Substitutions in a minibinder against an OB-fold putative lipoprotein

The target was an OB-fold putative lipoprotein from Enterobacteriaceae: MFQGATSLYTAEEVYSRFKEHEFRATNDFKKCRLMVTGKIKKIGTVTFSKNPLVTLYISGSNEGLKFIFENTDYNNDKVAKLNVGDTVIIAGWNARPGTFEGIFLGKVRTSS

The starting minibinder was: PSIKDIKKLMRKAIAGDFLAKAKAFMDVYEFMEENGIYRMRLIAERIVNGRLYRAILNAYRDKNGNIRIRLRIFEIPQ

Here is the predicted structure of the unmutated complex.
Amino acid sequence: MFQGATSLYTAEEVYSRFKEHEFRATNDFKKCRLMVTGKIKKIGTVTFSKNPLVTLYISGSNEGLKFIFENTDYNNDKVAKLNVGDTVIIAGWNARPGTFEGIFLGKVRTSS
Amino acid sequence: PSIKDIKKLMRKAIAGDFLAKAKAFMDVYEFMEENGIYRMRLIAERIVNGRLYRAILNAYRDKNGNIRIRLRIFEIPQ
Repeated sequence: MFQGATSLYTAEEVYSRFKEHEFRATNDFKKCRLMVTGKIKKIGTVTFSKNPLVTLYISGSNEGLKFIFENTDYNNDKVAKLNVGDTVIIAGWNARPGTFEGIFLGKVRTSS
Repeated sequence: PSIKDIKKLMRKAIAGDFLAKAKAFMDVYEFMEENGIYRMRLIAERIVNGRLYRAILNAYRDKNGNIRIRLRIFEIPQ
């Protein structure tokens, strides 16, 4: 199963699809791994959990676009090196409406 | 990142290595930012289980300045 296409989405594009039609967006993304880029708004943990929660900025949104990561040494090390405002690429898939499960997280350097 | 290293990651992606695919996207993004590249296309090939596959990565800056990347992987009939 090596064939296929993968595209990099912006967090704005993903969020806008959910706001337009949440049910359709959930179905569209349900079994699809996504590559998403955006700026970090918040870094924390899921309530009553050690699972990292990374939130990306969305213009005009207080909630942002959320990614939950499995509580592993690998993920914890990657998240510990991040700061609010960093530009990142996150690979994930939709496990719940409006919230993605993150599989990969990487900081990208930008020229500005 | 170097083009040579990105192509190595693309060949790993052909073999099913999802994390290598994600790293390739990161490296292309950074390469375009660091070098002021507006458009690029990379091609890599690999034989897996006797079958030849090609990966084509296209990246460009859209009219809003957002970096867009698409990777396609397909078999080349022999």

All structures and binding outcomes here were predicted and scored by a computer model, not measured.

The first variant, with binder substitutions I69M and I73L, scored about level with the starting design, which remained the parent. Both positions lay in strand 3 and kept their backbone hydrogen bonds to target L8 and G4, and M69 still rested against L8. L73 lost the packing on target F2 and Q3, suggesting that strand pairing mattered more here than side-chain fit.

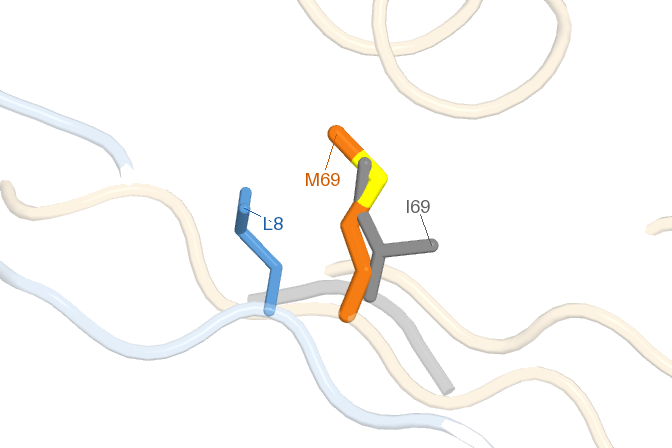
I69M beside target L8, with the old side chain gray, the new one orange and the target blue. Dashes in these pictures mark polar contacts in a single prediction; the discussion ignores those that don't recur across predictions.

K21E with L71Y was expected to be a weaker binder. In helix 2, E21 kept the lysine's hydrogen bond to target T6 but shifted its packing from T6 to target M35. Y71 preserved the backbone pairing with T6, while binder Y53 and I73 slipped off target Q3. Neither substitution could be blamed alone.

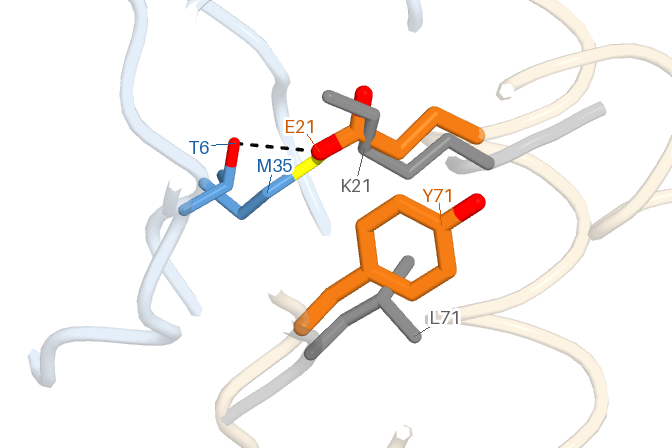
K21E and L71Y with target T6 and M35.

F18I and E33R, both in helix 2, made a variant far inferior by the score. Binder F18 had lain against target R33, M35, A91 and I103, and binder E33 against target T110. The variant could not be placed reliably, but a branched isoleucine may have covered that largely nonpolar patch less well than a flat ring.

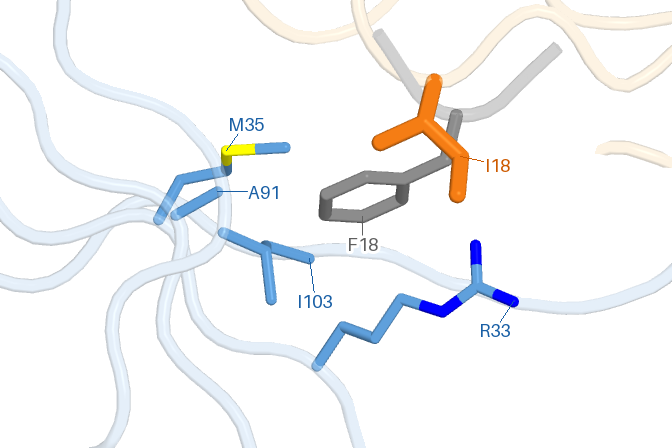
F18I with target R33, M35, A91 and I103.

Pairing F18S with E34K gave what was expected to be a much weaker binder. The small, polar serine only grazed target R33, and K34 gave up the glutamate's salt bridge to target R109. Binder M26 and E30 also lost their packing on target V108. Lost burial and the reversed charge could both have contributed.

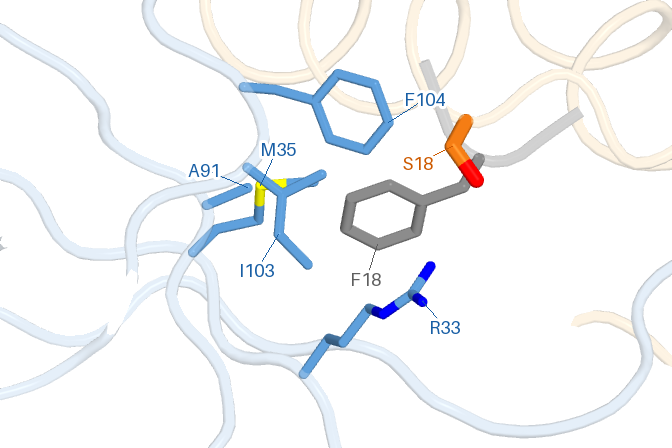
F18S with target R33, M35, A91, I103 and F104.

E30Q with R70H was superior by the score and became the parent. In helix 2, Q30 kept the packing and backbone hydrogen bond at target R109, although the salt bridge and the contact with target V108 disappeared. In strand 3, H70 only brushed target A5, T6 and S7, as the arginine had. These contacts did not explain the gain.

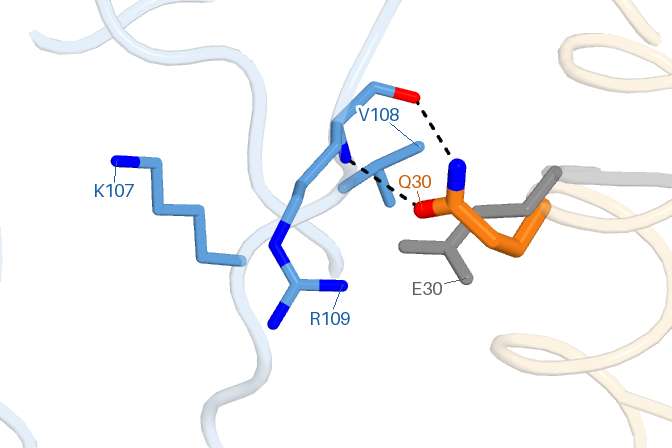
E30Q with target K107, V108 and R109.

On this parent, F18R with E75A was far inferior by the score, and no dependable complex emerged. Binder E75, in strand 3, had hardly reached target Q3, so the likelier cause was a charged side chain replacing the ring that covered target M35, A91 and I103.

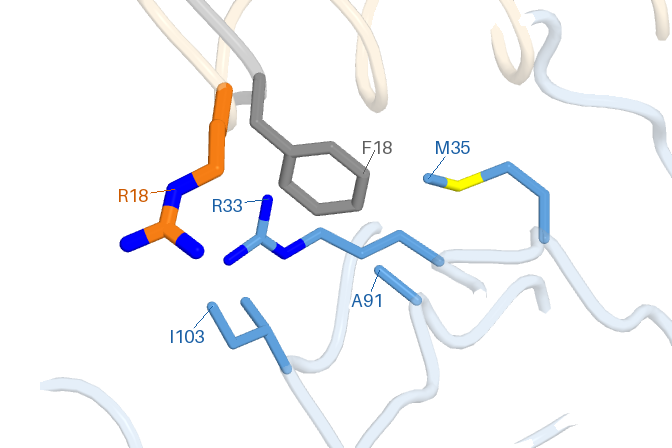
F18R with target R33, M35, A91 and I103.

The helix 2 variant carrying F25M and Y29R was expected to be a much weaker binder. F25 had covered target T6, S7, L8 and M35, while Y29 had met target L8, T37, T87, I89 and V108. The new arrangement was uncertain, but exchanging both rings for flexible chains, one of them charged, plausibly disrupted the helix's nonpolar face.

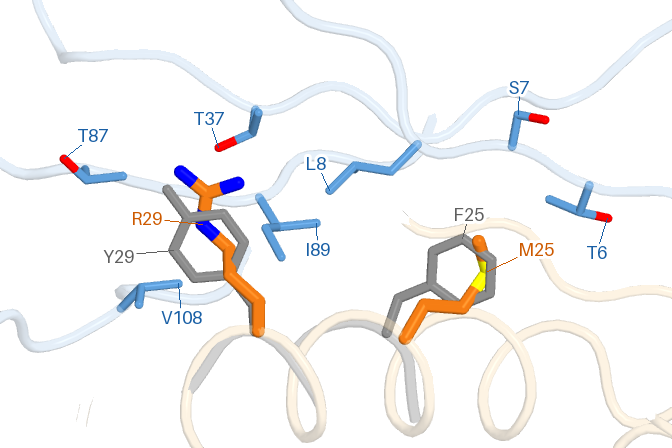
F25M and Y29R laid onto the parent's pose, with target T6, L8, I89, V108 and nearby residues.

Y29V with E75D left the score essentially unchanged and was not kept. Valine retained only target I89 and V108 from the tyrosine's footprint. D75 gained packing on target M1 and hydrogen bonds to the backbone of target F2. Either the ring at binder position 29 was dispensable, or the longer strand pairing offset its loss.

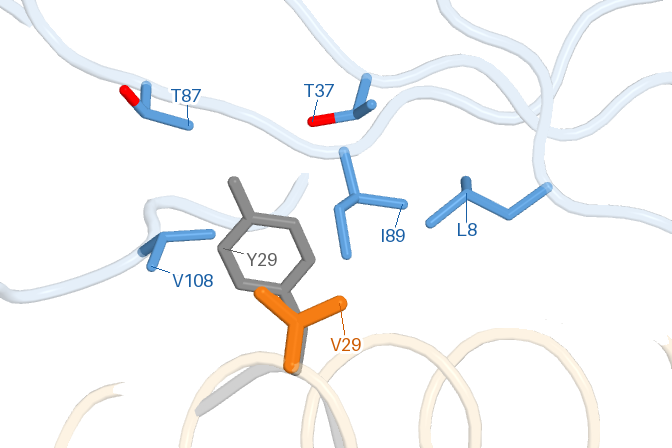
Y29V with target L8, T37, T87, I89 and V108.

M26W together with R68N was far inferior by the score. In the parent, M26 of helix 2 lay against target F104 and G106, and R68 of strand 3 formed a salt bridge with target E13. Without a trustworthy structure for the variant, crowding by the rigid indole and loss of the charge pair both remained possible causes.

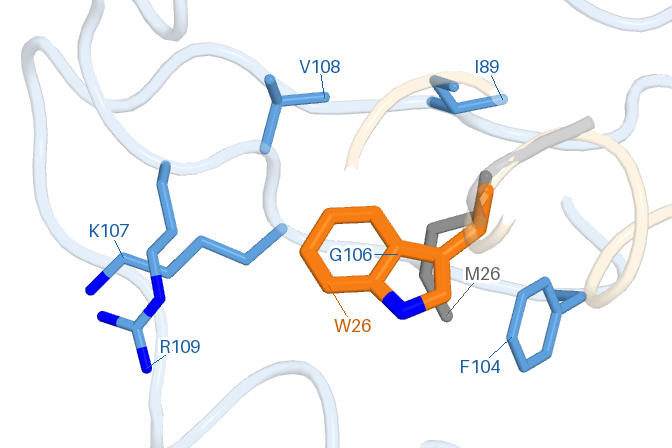
M26W with target I89, F104, G106 and nearby residues.

Combining F18K and R68H was expected to produce a much weaker binder, and its position on the target was unresolved. Lysine put a charge where the ring had met the nonpolar patch around target M35. Histidine, shorter than arginine and mostly neutral, was also unlikely to sustain the salt bridge to target E13.

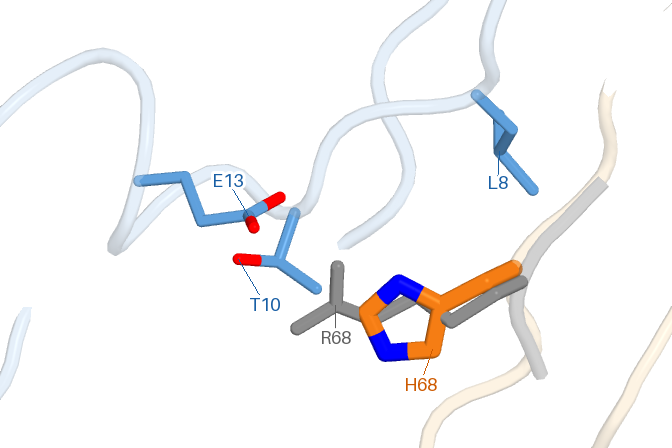
R68H laid onto the parent's pose, with target L8, T10 and E13.

K21G with F25A was far inferior by the score and yielded no convincing complex. These substitutions removed the side chain that hydrogen-bonded to target T6 and the ring that spanned target T6 to L8 and M35. Glycine may also have loosened helix 2 by making its backbone more flexible.

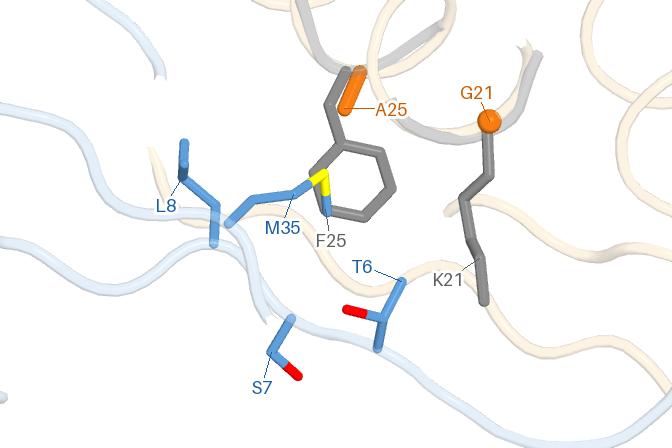
F25A and K21G with target T6, S7, L8 and M35.

K21Q with the reversion Q30E was expected to be a much weaker binder. Q21 still hydrogen-bonded to target T6, and E30 to the backbone of target R109, though its packing moved to target V108. Binder Y29 lost target T37 and T87, while binder I14 gained a backbone hydrogen bond with target F2. Such modest shifts did not account for so large a drop, although its direction agreed with glutamine being preferable to glutamate at position 30.

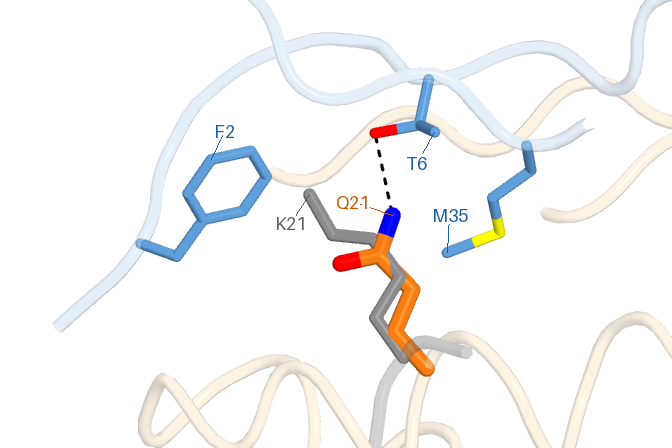
K21Q with target F2, T6 and M35.

The variant with Q30Y and L71Y was far inferior by the score. Y30 exchanged the glutamine's contacts with target R109 for a hydrogen bond to the backbone of target K107 and packing on target V108. Its neighbor Y29 came away from target L8, T37 and T87, perhaps displaced by the added bulk. Y71 kept its backbone pairing, but it had appeared in an earlier inferior variant and may have shared the blame.

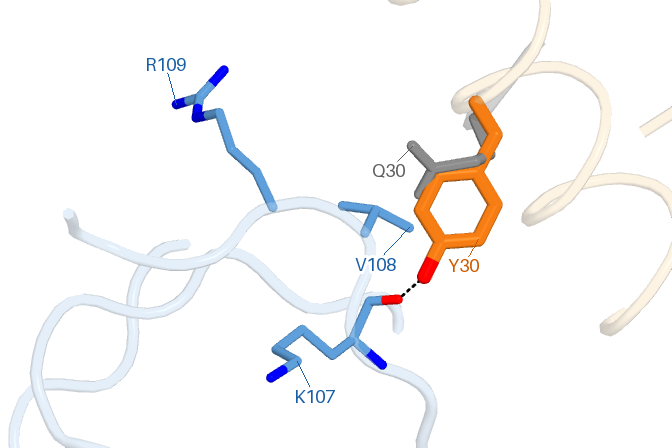
Q30Y with target K107, V108 and R109.

Y53R with E75Y was expected to bind about as well as the parent, which was retained. In strand 2, R53 lost the tyrosine's packing on target Q3, and Y75 merely skimmed target M1. Elsewhere, binder E34 gained a salt bridge to target R109 and binder L19 left target F104. The edge of the interface near Q3 seemed tolerant of change.

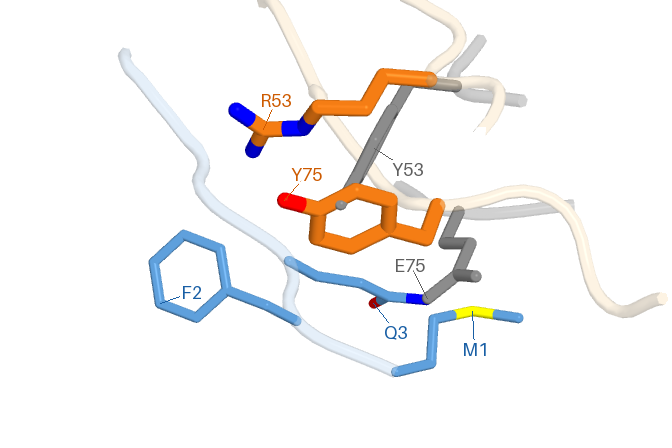
Y53R and E75Y with target M1, F2 and Q3.

I14M and I69V together made little difference to the score and were not carried forward. Position 14, in helix 1, had only glancing contact with the target's N-terminus before and after. V69 kept both the backbone pairing and the packing with target L8, so a smaller aliphatic side chain apparently sufficed.

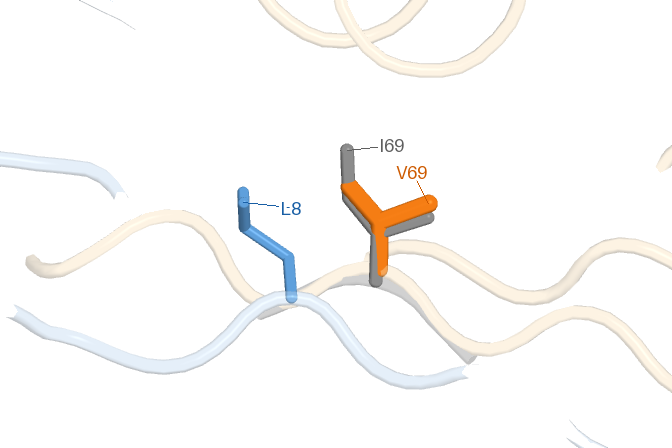
I69V beside target L8.

F25V with Y53V was expected to be a weaker binder. V25 still touched target M35 but no longer reached target T6, S7 or L8, and V53 made no lasting contact. Since losing the Y53 packing on target Q3 had been tolerated before, the missing ring at position 25 was the more probable cause.

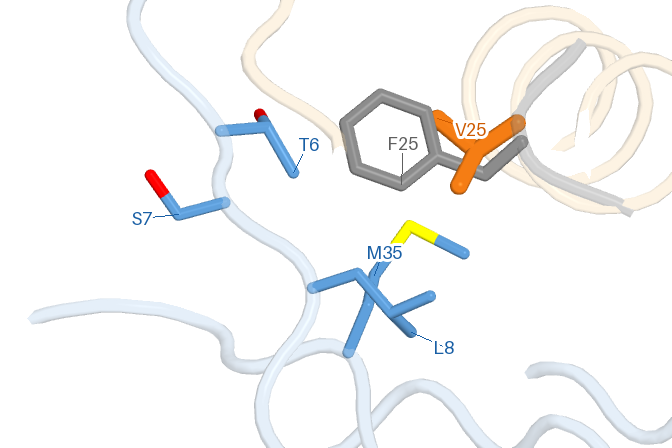
F25V with target T6, S7, L8 and M35.

A22F with F74A was far superior by the score and became the parent. In helix 2, the alanine had touched only target M35 and F104; the phenylalanine kept these and extended to target I89, I90, A91 and L105. Binder F18 gained contact with target F104, and binder K21 with target M35. Position 74, in strand 3, scarcely met target Q3 in either form. Filling spare hydrophobic space with F22 was therefore the likely explanation, although the substitutions were not tested separately.

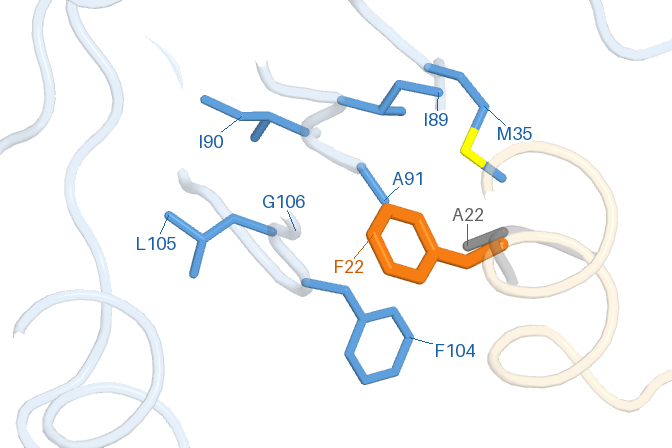
A22F with target M35, I89, I90, A91, F104, L105 and G106.

R68P with E75D was inferior to this parent by the score. Proline abolished the salt bridge to target E13 and, lacking an amide hydrogen, may have distorted strand 3. D75 gained a hydrogen bond to target Q3, but binder Y53 and I73 lost their packing there, and binder R61 approached the like charge of target R109. E75D had been tolerated earlier, which pointed toward the proline.

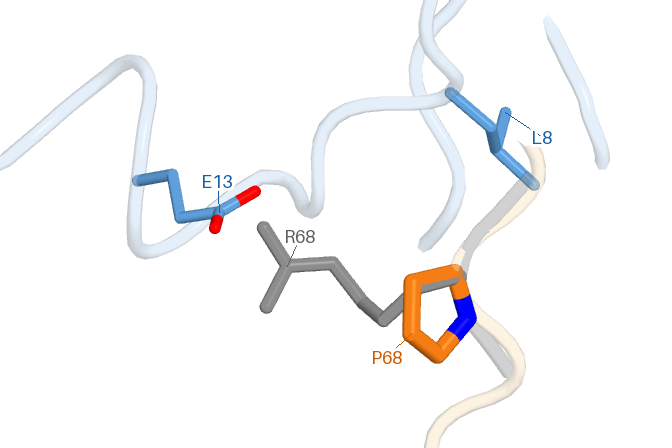
R68P with target L8 and E13.

The best design carried A22F, E30Q, R70H and F74A, had a confidently modelled interface, and was expected to be a much stronger binder than the start: PSIKDIKKLMRKAIAGDFLAKFKAFMDVYQFMEENGIYRMRLIAERIVNGRLYRAILNAYRDKNGNIRIHLRIAEIPQ

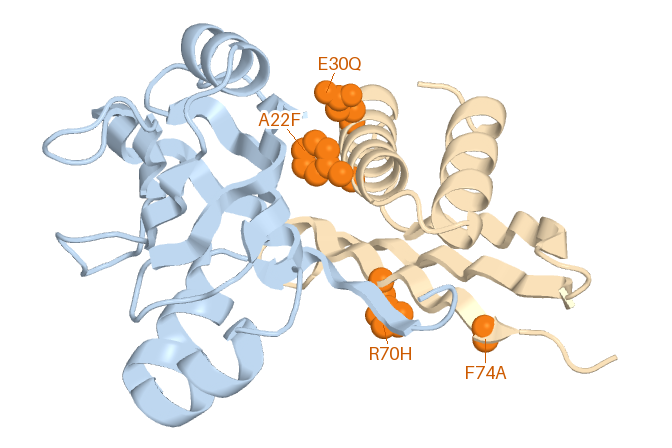
The final complex, with the target pale blue, the binder pale orange and the side chains changed by A22F, E30Q, R70H and F74A as orange spheres.

Overall, the predictions favored a nonpolar helix face over target M35, I89, A91 and F104, with phenylalanines at binder positions 18, 22 and 25 and methionine at 26. Position 29 accepted tyrosine or, alongside E75D, valine. At the rim, the best design used K21 to hydrogen-bond with target T6, a neutral Q30 to reach the backbone of target K107, and R68 to pair with target E13. The predictions also favored keeping binder positions 69, 71 and 73 paired through the backbone with target L8, T6 and G4, with some freedom among aliphatic side chains at 69 and 73.

They disfavored variants that replaced F18 or F25 with smaller or nonaromatic residues, removed K21 or R68, or introduced tryptophan at 26, arginine at 29 or tyrosine at 30 or 71. Because substitutions always came in pairs, each preference remained an inference, best supported at positions 18 and 25, where every replacement accompanied a lower score.